# Mutating a minibinder against a DUF2384 protein

The target is a DUF2384 domain-containing protein from unclassified Betaproteobacteria, and the sequence used here may be just one domain of it.

Target sequence: MSTVAVESALFYRRLTQLLAAHKPLRGDRDVAAFVRAGVRPEAIEHLARAGLGRRDLASVVPPRTLTHRHRRRERLSRDESDRAVRLARLVALAETVFGDRSAALAWLSTPKRRFDGATPLEAAASEAGARLVEDWLWQADEGYFA

The site lies in the C-terminal part of this sequence, where helices and their adjoining loops present aromatic, small and basic side chains. The binder is a helical minibinder of 66 residues.

Starting binder: MTNKEIFLAAFKKHFAIIAAKFGISVEDVEKMTVKEIIKKAKEASPKLYKRAKFLKEFFLGGDEEE

A model of the two together, with the target as the first chain:
């Protein structure tokens, strides 16, 4: 069992908690199935309690749409679920880098010159932007060896 | 703590991890300014210098204008 395998387990545990998943997410196959089933709107409240702000959560699902989902007891759409998972992954990975959720969220919410003044969370509104943020976080986490 | 202080502490923590391989102690890193860290890294090796610049951008956002 390698260090990468241990870090993966911790990452997926954090992801499970952030998304309020009823069953453990143990890998990307579980995440794919979770998205296919649709993320529950309650996950947005979990992400908010984890420290994500209103603007960042609105990028996942507009407030009016979220209200509709709650009222009708509907799951998030596939695209909304993908975006929710995207943000949750960034928080989980940033927590690894900083070892502290508050610091991780502060970093994710601070404008970066690399993103032309956008915050990492704003950049992650798109799949391409989220990958850029994830790659940057991973490079920081690798530390002394690339 | 302010965000700036948090980010500076994180910068030093991550730099110290690799700097140890180049004979730079954790205590030394804690006492140095960012400018001193960059200078020390440049003197030590191209690899450490490149890492120090990366960490500076990542944690400190390029606070200084160049």
């Amino acid at each position: 069992m390698s260090t990468v395998a241990v870090e993966s387990a911790l990452f997926y545990r954090r992801l499970t908690q952030l998304l309020a998943a009823h069953k453990p997410l143990r890998g990307d196959r579980d995440v794919a199935a979770f998205v296919r089933a649709g993320v529950r709107p309650e996950a947005i409240e979990h992400l908010a309690r984890a420290g994500l702000g209103r603007r960042d959560l609105a990028s996942v699902v507009p407030p009016r749409t979220l209200t509709h989902r709650h009222r009708r007891r509907e799951r998030l759409s596939r695209d909304e679920s993908d975006r929710a998972v995207r943000l949750a992954r960034l928080v989980a990975l940033a927590e690894t880098v900083f070892g502290d959720r508050s610091a991780a969220l502060a970093w994710l919410s601070t404008p970066k010159r690399r993103f032309d003044g956008a915050t990492p969370l704003e950049a992650a509104a798109s799949e391409a932007g989220a990958r850029l943020v994830e790659d940057w976080l991973w490079q920081a986490d690798e530390g002394y060896f690339a | 703590m302010t965000n700036k202080e948090i980010f500076l502490a994180a910068f030093k923590k991550h730099f110290a991890i690799i700097a140890a391989k180049f004979g730079i102690s954790v205590e030394d890193v804690e006492k140095m300014t960012v400018k001193e860290i960059i200078k020390k890294a440049k003197e030590a090796s191209p690899k450490l210098y490149k890492r120090a610049k990366f960490l500076k951008e990542f944690f400190l956002g390029g606070d200084e204008e160049e």

Every structure and outcome below comes from computation, with no laboratory measurement of binding. Each design is built on the best one so far, called the reference, and compared with it. Mutated positions are always the binder's.

## Design 1: F7->L and R51->Q

F7, in the binder's first helix, rests on target F98, A106, W107 and T110. R51, in the fourth helix, hydrogen-bonds to the backbone of target Q139 and A140.

Predicted affinity is about unchanged, so the starting binder remains the reference. The pose shifts: L7 keeps all its predecessor's partners except F98, and Q51 trades the hydrogen bonds for contact with target Y144. Gains and losses may cancel.

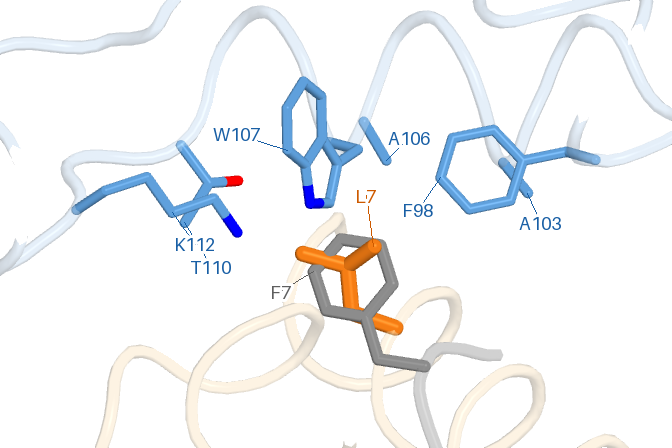
F7->L beside target F98, A106, W107 and T110, with the old side chain gray, the new one orange and target residues blue. Each close-up shows one of several predicted models, with close polar atoms joined by dashes; only those that persist from model to model count as bonds in the text.

## Design 2: H14->R and F58->Y

H14, in the first helix, hydrogen-bonds to the backbone of target V97. F58, in the fourth, nestles among target V97, F98, W107, W136, L137 and A140.

The design comes out far behind in the prediction and is dropped. The model cannot place it reliably. Tyrosine's hydroxyl may be costly in so greasy a pocket, but R14 could also be responsible.

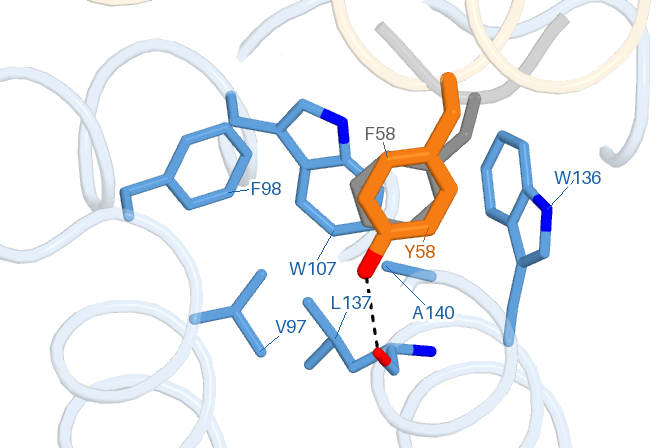
F58->Y among target V97, F98, W107, W136, L137 and A140.

## Design 3: R51->P and F58->R

These mutations replace R51, with its bonds to the target backbone, and the pocket-filling F58.

This binder is much less likely to bind, by the model, and is discarded with no dependable pose. Either mutation could explain it: proline disrupts helices, and arginine brings charge into hydrophobic surroundings.

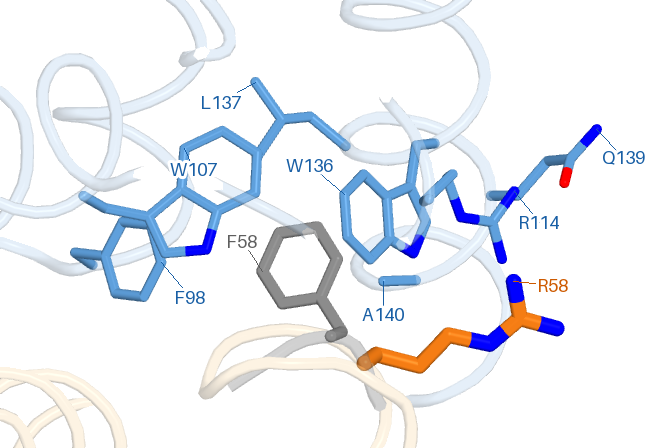
F58->R near target F98, W107, W136 and A140.

## Design 4: N3->V, A10->P, K21->H and F58->W

In the first helix, N3 grazes target A106 and T110, and A10 meets target F98. K21, in a loop, lies against target F145, while F58 occupies the pocket.

The set is predicted to impair binding severely and is not kept. No convincing complex emerges. A mid-helix proline and an oversized ring in the pocket are both plausible causes.

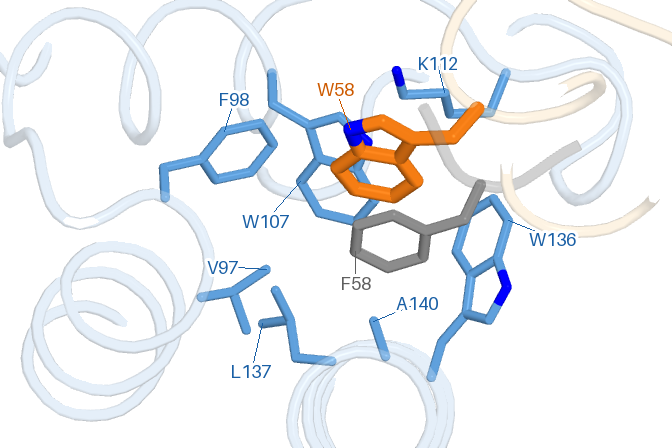
F58->W laid onto the reference pose, near target F98, W107 and W136.

## Design 5: I18->Y, R51->H, F54->N and E57->A

I18, in the first helix, touches target Y144. Along the fourth, R51 bonds to the target backbone, F54 covers target W136, Q139 and A140, and E57 forms a salt bridge with target R114.

Predicted affinity is lower, and the reference stands. H51 finds a hydrogen bond to the backbone of target G143, but Y18, N54 and A57 make only faint contact. Losing F54's broad hydrophobic face probably contributes.

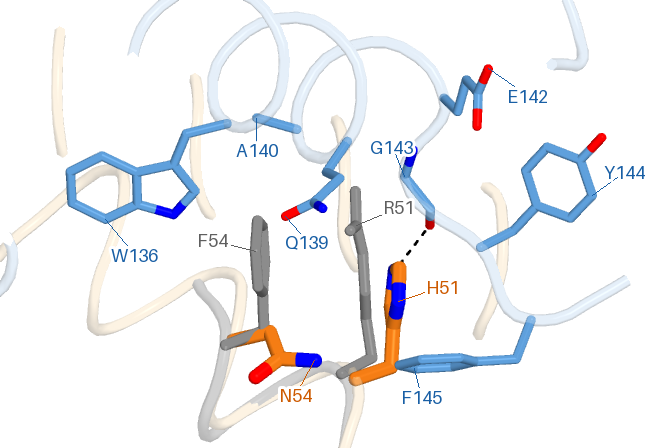
R51->H and F54->N near target W136, Q139, A140, G143 and F145.

## Design 6: H14->M and E57->Y

H14 bonds to target V97, while E57 pairs with target R114 and leans on W136.

The pair is expected to reduce affinity sharply and is set aside. Without a trustworthy pose, contacts offer no explanation, though tyrosine may be too bulky between R114 and W136.

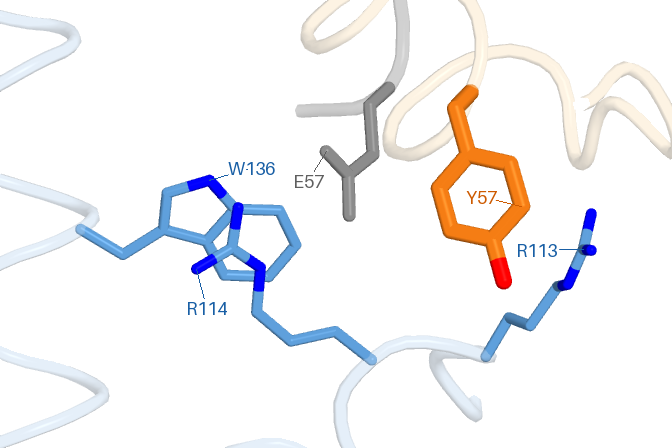
E57->Y laid onto the reference pose, beside target R113, R114 and W136.

## Design 7: I18->M and E57->D

I18 contacts target Y144, and E57 reaches target R114.

The prediction is roughly level, leaving the reference in place. M18 has no lasting partner, and the shorter D57 only brushes R114 and W136. Neither original contact appears essential.

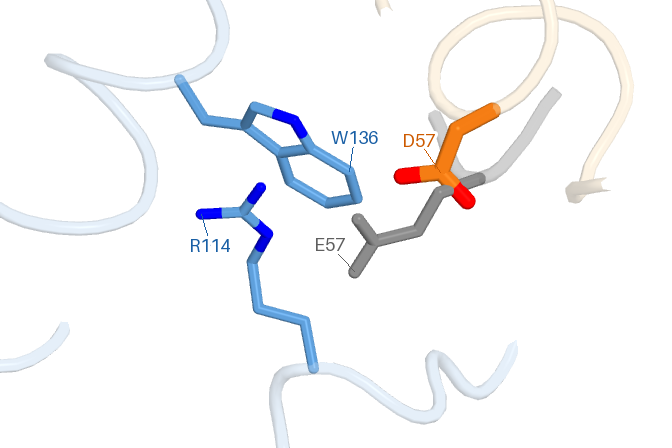
E57->D beside target R114 and W136.

## Design 8: F58->H and F59->W

F58 fills the pocket, and its neighbor F59 lies on target V97 and F98.

Predicted affinity is far lower, so neither mutation is retained. The binder's placement is uncertain. Histidine may be too polar for the pocket, or tryptophan too large beside it.

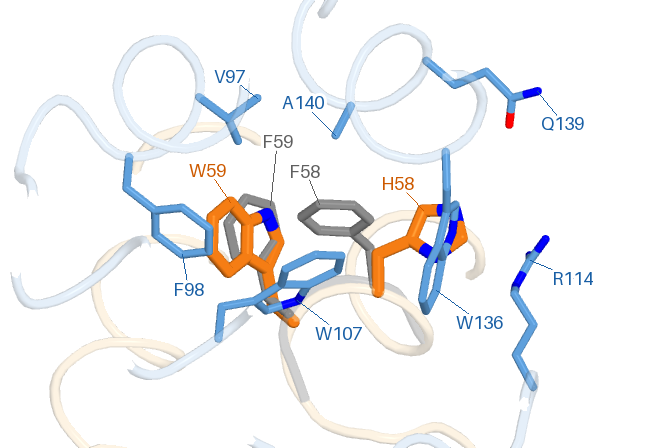
F58->H and F59->W laid onto the reference pose, near target V97, F98, W107 and W136.

## Design 9: N3->K, F7->L, I18->S and I38->V

N3 skims target A106 and T110, F7 sits against the patch around target W107, and I18 touches target Y144. I38, in the third helix, has no consistent target contact.

This design comes out ahead in the prediction and becomes the reference, carrying all four mutations forward. K3 hydrogen-bonds to target S109, including its backbone, and L7 holds A106, W107 and T110. S18 makes little contact and V38 none. Elsewhere, binder K13 gains a bond to the backbone of target F98, while H14 loses its bond to V97.

Since L7 brought no net gain in design 1, lysine's reach is an attractive explanation, but its effect is not isolated.

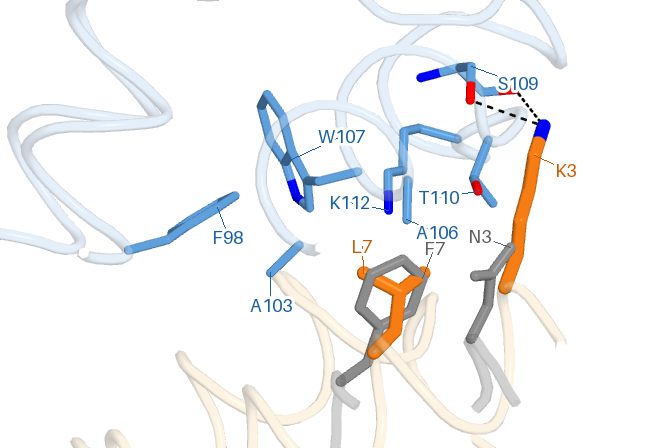
F7->L and N3->K near target A106, W107, S109 and T110.

## Design 10: H14->M and K21->R

In the new reference, H14 rests on target F98, and K21 has no regular partner.

The mutations are predicted to improve binding, and both enter the reference. M14 touches target F98 and A140, binder F59 gains target W107, and R21 makes no stable contact. Flexible, nonpolar methionine plausibly suits a position that has lost its hydrogen bond. This also points toward E57->Y as the trouble in design 6, although the background differs.

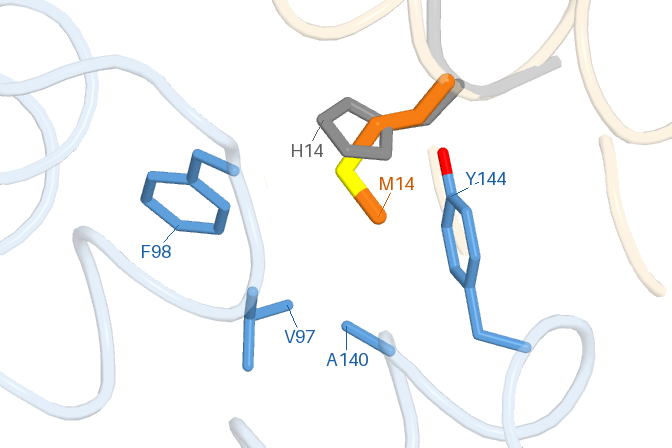
H14->M near target V97, F98, A140 and Y144.

## Design 11: L7->R and R51->M

L7 lies on target A106, W107 and T110, and R51 bonds to the backbone of target A140.

The design falls far behind in the prediction and is rejected, with no reliable pose. Charge on a largely nonpolar patch may be to blame, as may the loss of R51's hydrogen-bond donors.

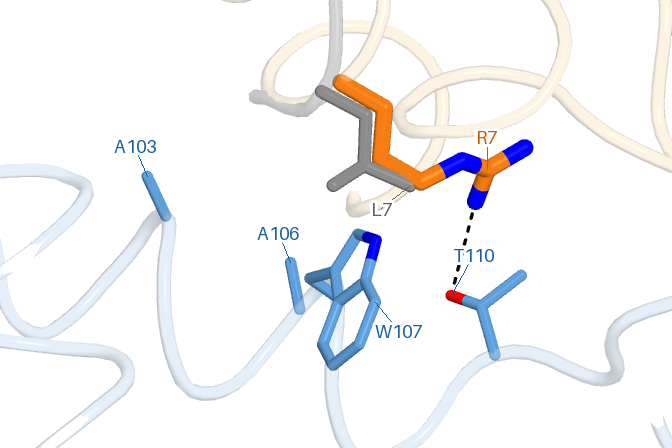
L7->R near target A103, A106, W107 and T110.

## Design 12: I6->S, K13->V, R51->H and F58->Y

In the first helix, I6 covers target A103 and A106, and K13 bonds to the backbone of target F98. R51 bonds to target A140, and F58 sits in the pocket.

By the model, binding becomes much less likely, and the reference is unchanged. No pose is credible. Y58 recurs from design 2, adding to the suspicion against it, though serine also removes hydrophobic surface at position 6.

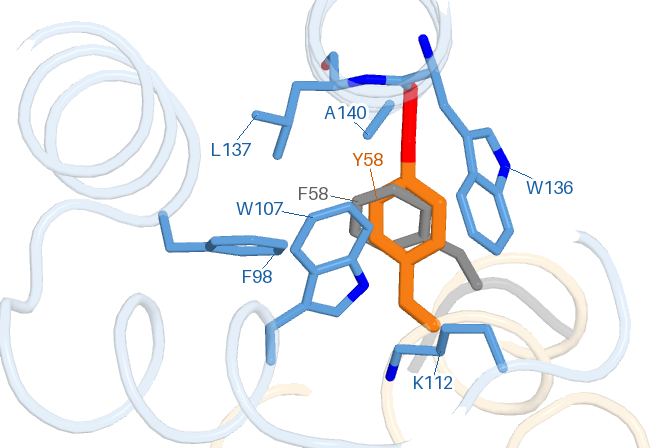
F58->Y among target F98, W107, W136, L137 and A140.

## Design 13: K13->V and M14->L

K13 bonds to the backbone of target F98, while M14 touches target F98 and A140.

Expected affinity hardly moves, and the mutations are not adopted. V13 loses contact, L14 keeps F98, and binder R21 picks up target F145. The K13 bond seems dispensable, and leucine appears an adequate nonpolar substitute.

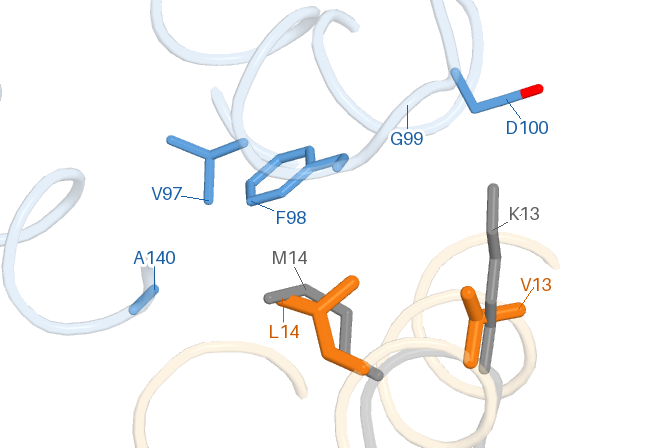
M14->L and K13->V near target V97, F98, G99 and A140.

## Design 14: F58->L and G61->D

F58 contacts target F98, W107, W136, L137 and A140. G61, in the loop after the fourth helix, has no persistent partner.

The pair is expected to enhance affinity, making this the new reference. L58 keeps F98, W107 and W136, along with backbone hydrogen bonds to target W107 and K112. D61 lies against target K112 and R113 and bonds to the R113 backbone. Binder M14 also gains target Y144, and E57 regains its salt bridge.

Leucine probably preserves the pocket's hydrophobic character while aspartate complements the basic loop. Their separate contributions are unknown.

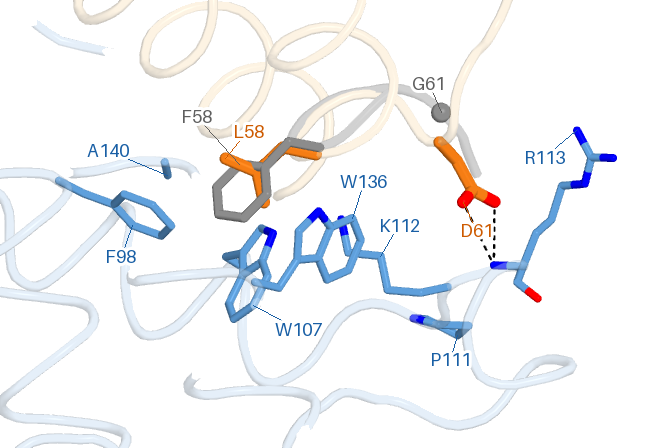
F58->L and G61->D near target F98, W107, K112, R113 and W136.

## Design 15: L7->R and R51->Q

L7 covers target A106, W107 and T110, while R51 now bonds to the backbone of target A140 and G143.

Predicted affinity drops steeply, and the design is left behind without a settled pose. Q51 was tolerated in design 1, whereas R7 also appeared in design 11, making R7 the likelier cause.

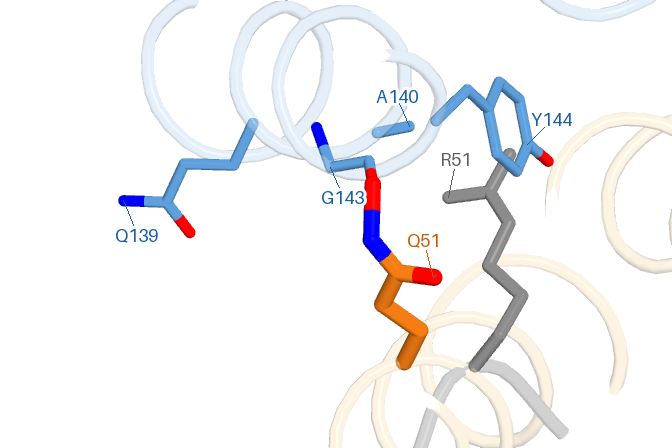
R51->Q near target Q139, A140, G143 and Y144.

## Design 16: K47->S and E57->Q

K47, in the fourth helix, lightly touches target A146. E57 pairs with target R114 and contacts W136.

The prediction is essentially a tie, so the reference holds. S47 loses contact and Q57 only grazes W136. As in design 7, the salt bridge appears to add little.

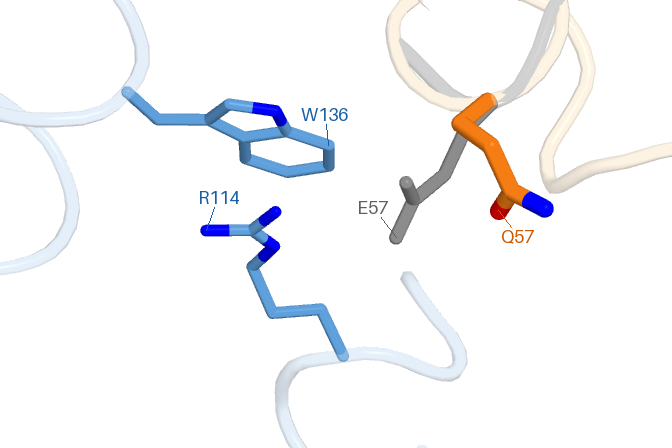
E57->Q beside target R114 and W136.

## The resulting binder

Design 14 is the best overall. It comes out far ahead of the starting binder in the prediction, with a confidently modelled interface. It carries N3->K, F7->L, H14->M, I18->S, K21->R, I38->V, F58->L and G61->D.

Final binder: MTKKEILLAAFKKMFAISAARFGISVEDVEKMTVKEIVKKAKEASPKLYKRAKFLKELFLDGDEEE

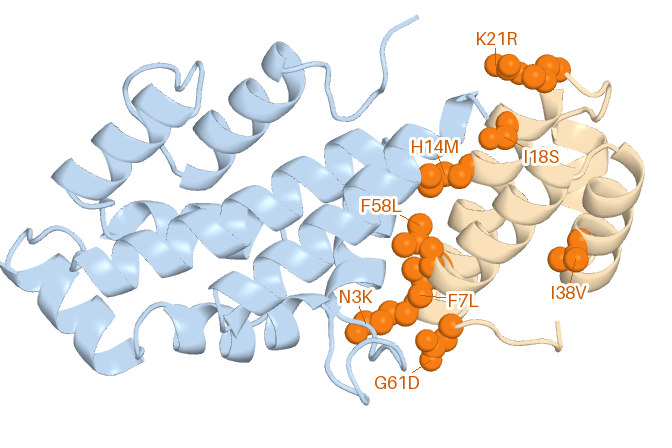
The final complex, with the target pale blue, the binder pale orange and side chains that differ from the start as orange spheres.

## What this target wants from a binder

The predictions favor a hydrophobic center against target F98, W107 and W136, supplied by binder L58 and F59, with F54 alongside. Position 58 accommodates leucine or phenylalanine. Every design with tyrosine, histidine, arginine or tryptophan there falls far behind in the prediction, though always with other mutations present.

The first helix extends this nonpolar surface, with I6 on target A103 and A106, L7 on A106, W107 and T110, methionine or leucine at 14 on F98, and I17 on Y144.

At the rim, the favored design uses polar side chains: K3 reaches target S109, D61 meets the basic K112–R113 loop, and R51 bonds to the backbone of A140 and G143. Binder positions 13, 18, 21 and 47 look more permissive, and the salt bridge at 57 seems optional.

The predictions argue for avoiding arginine at 7, polar or enlarged side chains at 58 and, more tentatively, tyrosine at 57 and prolines within the contacting helices.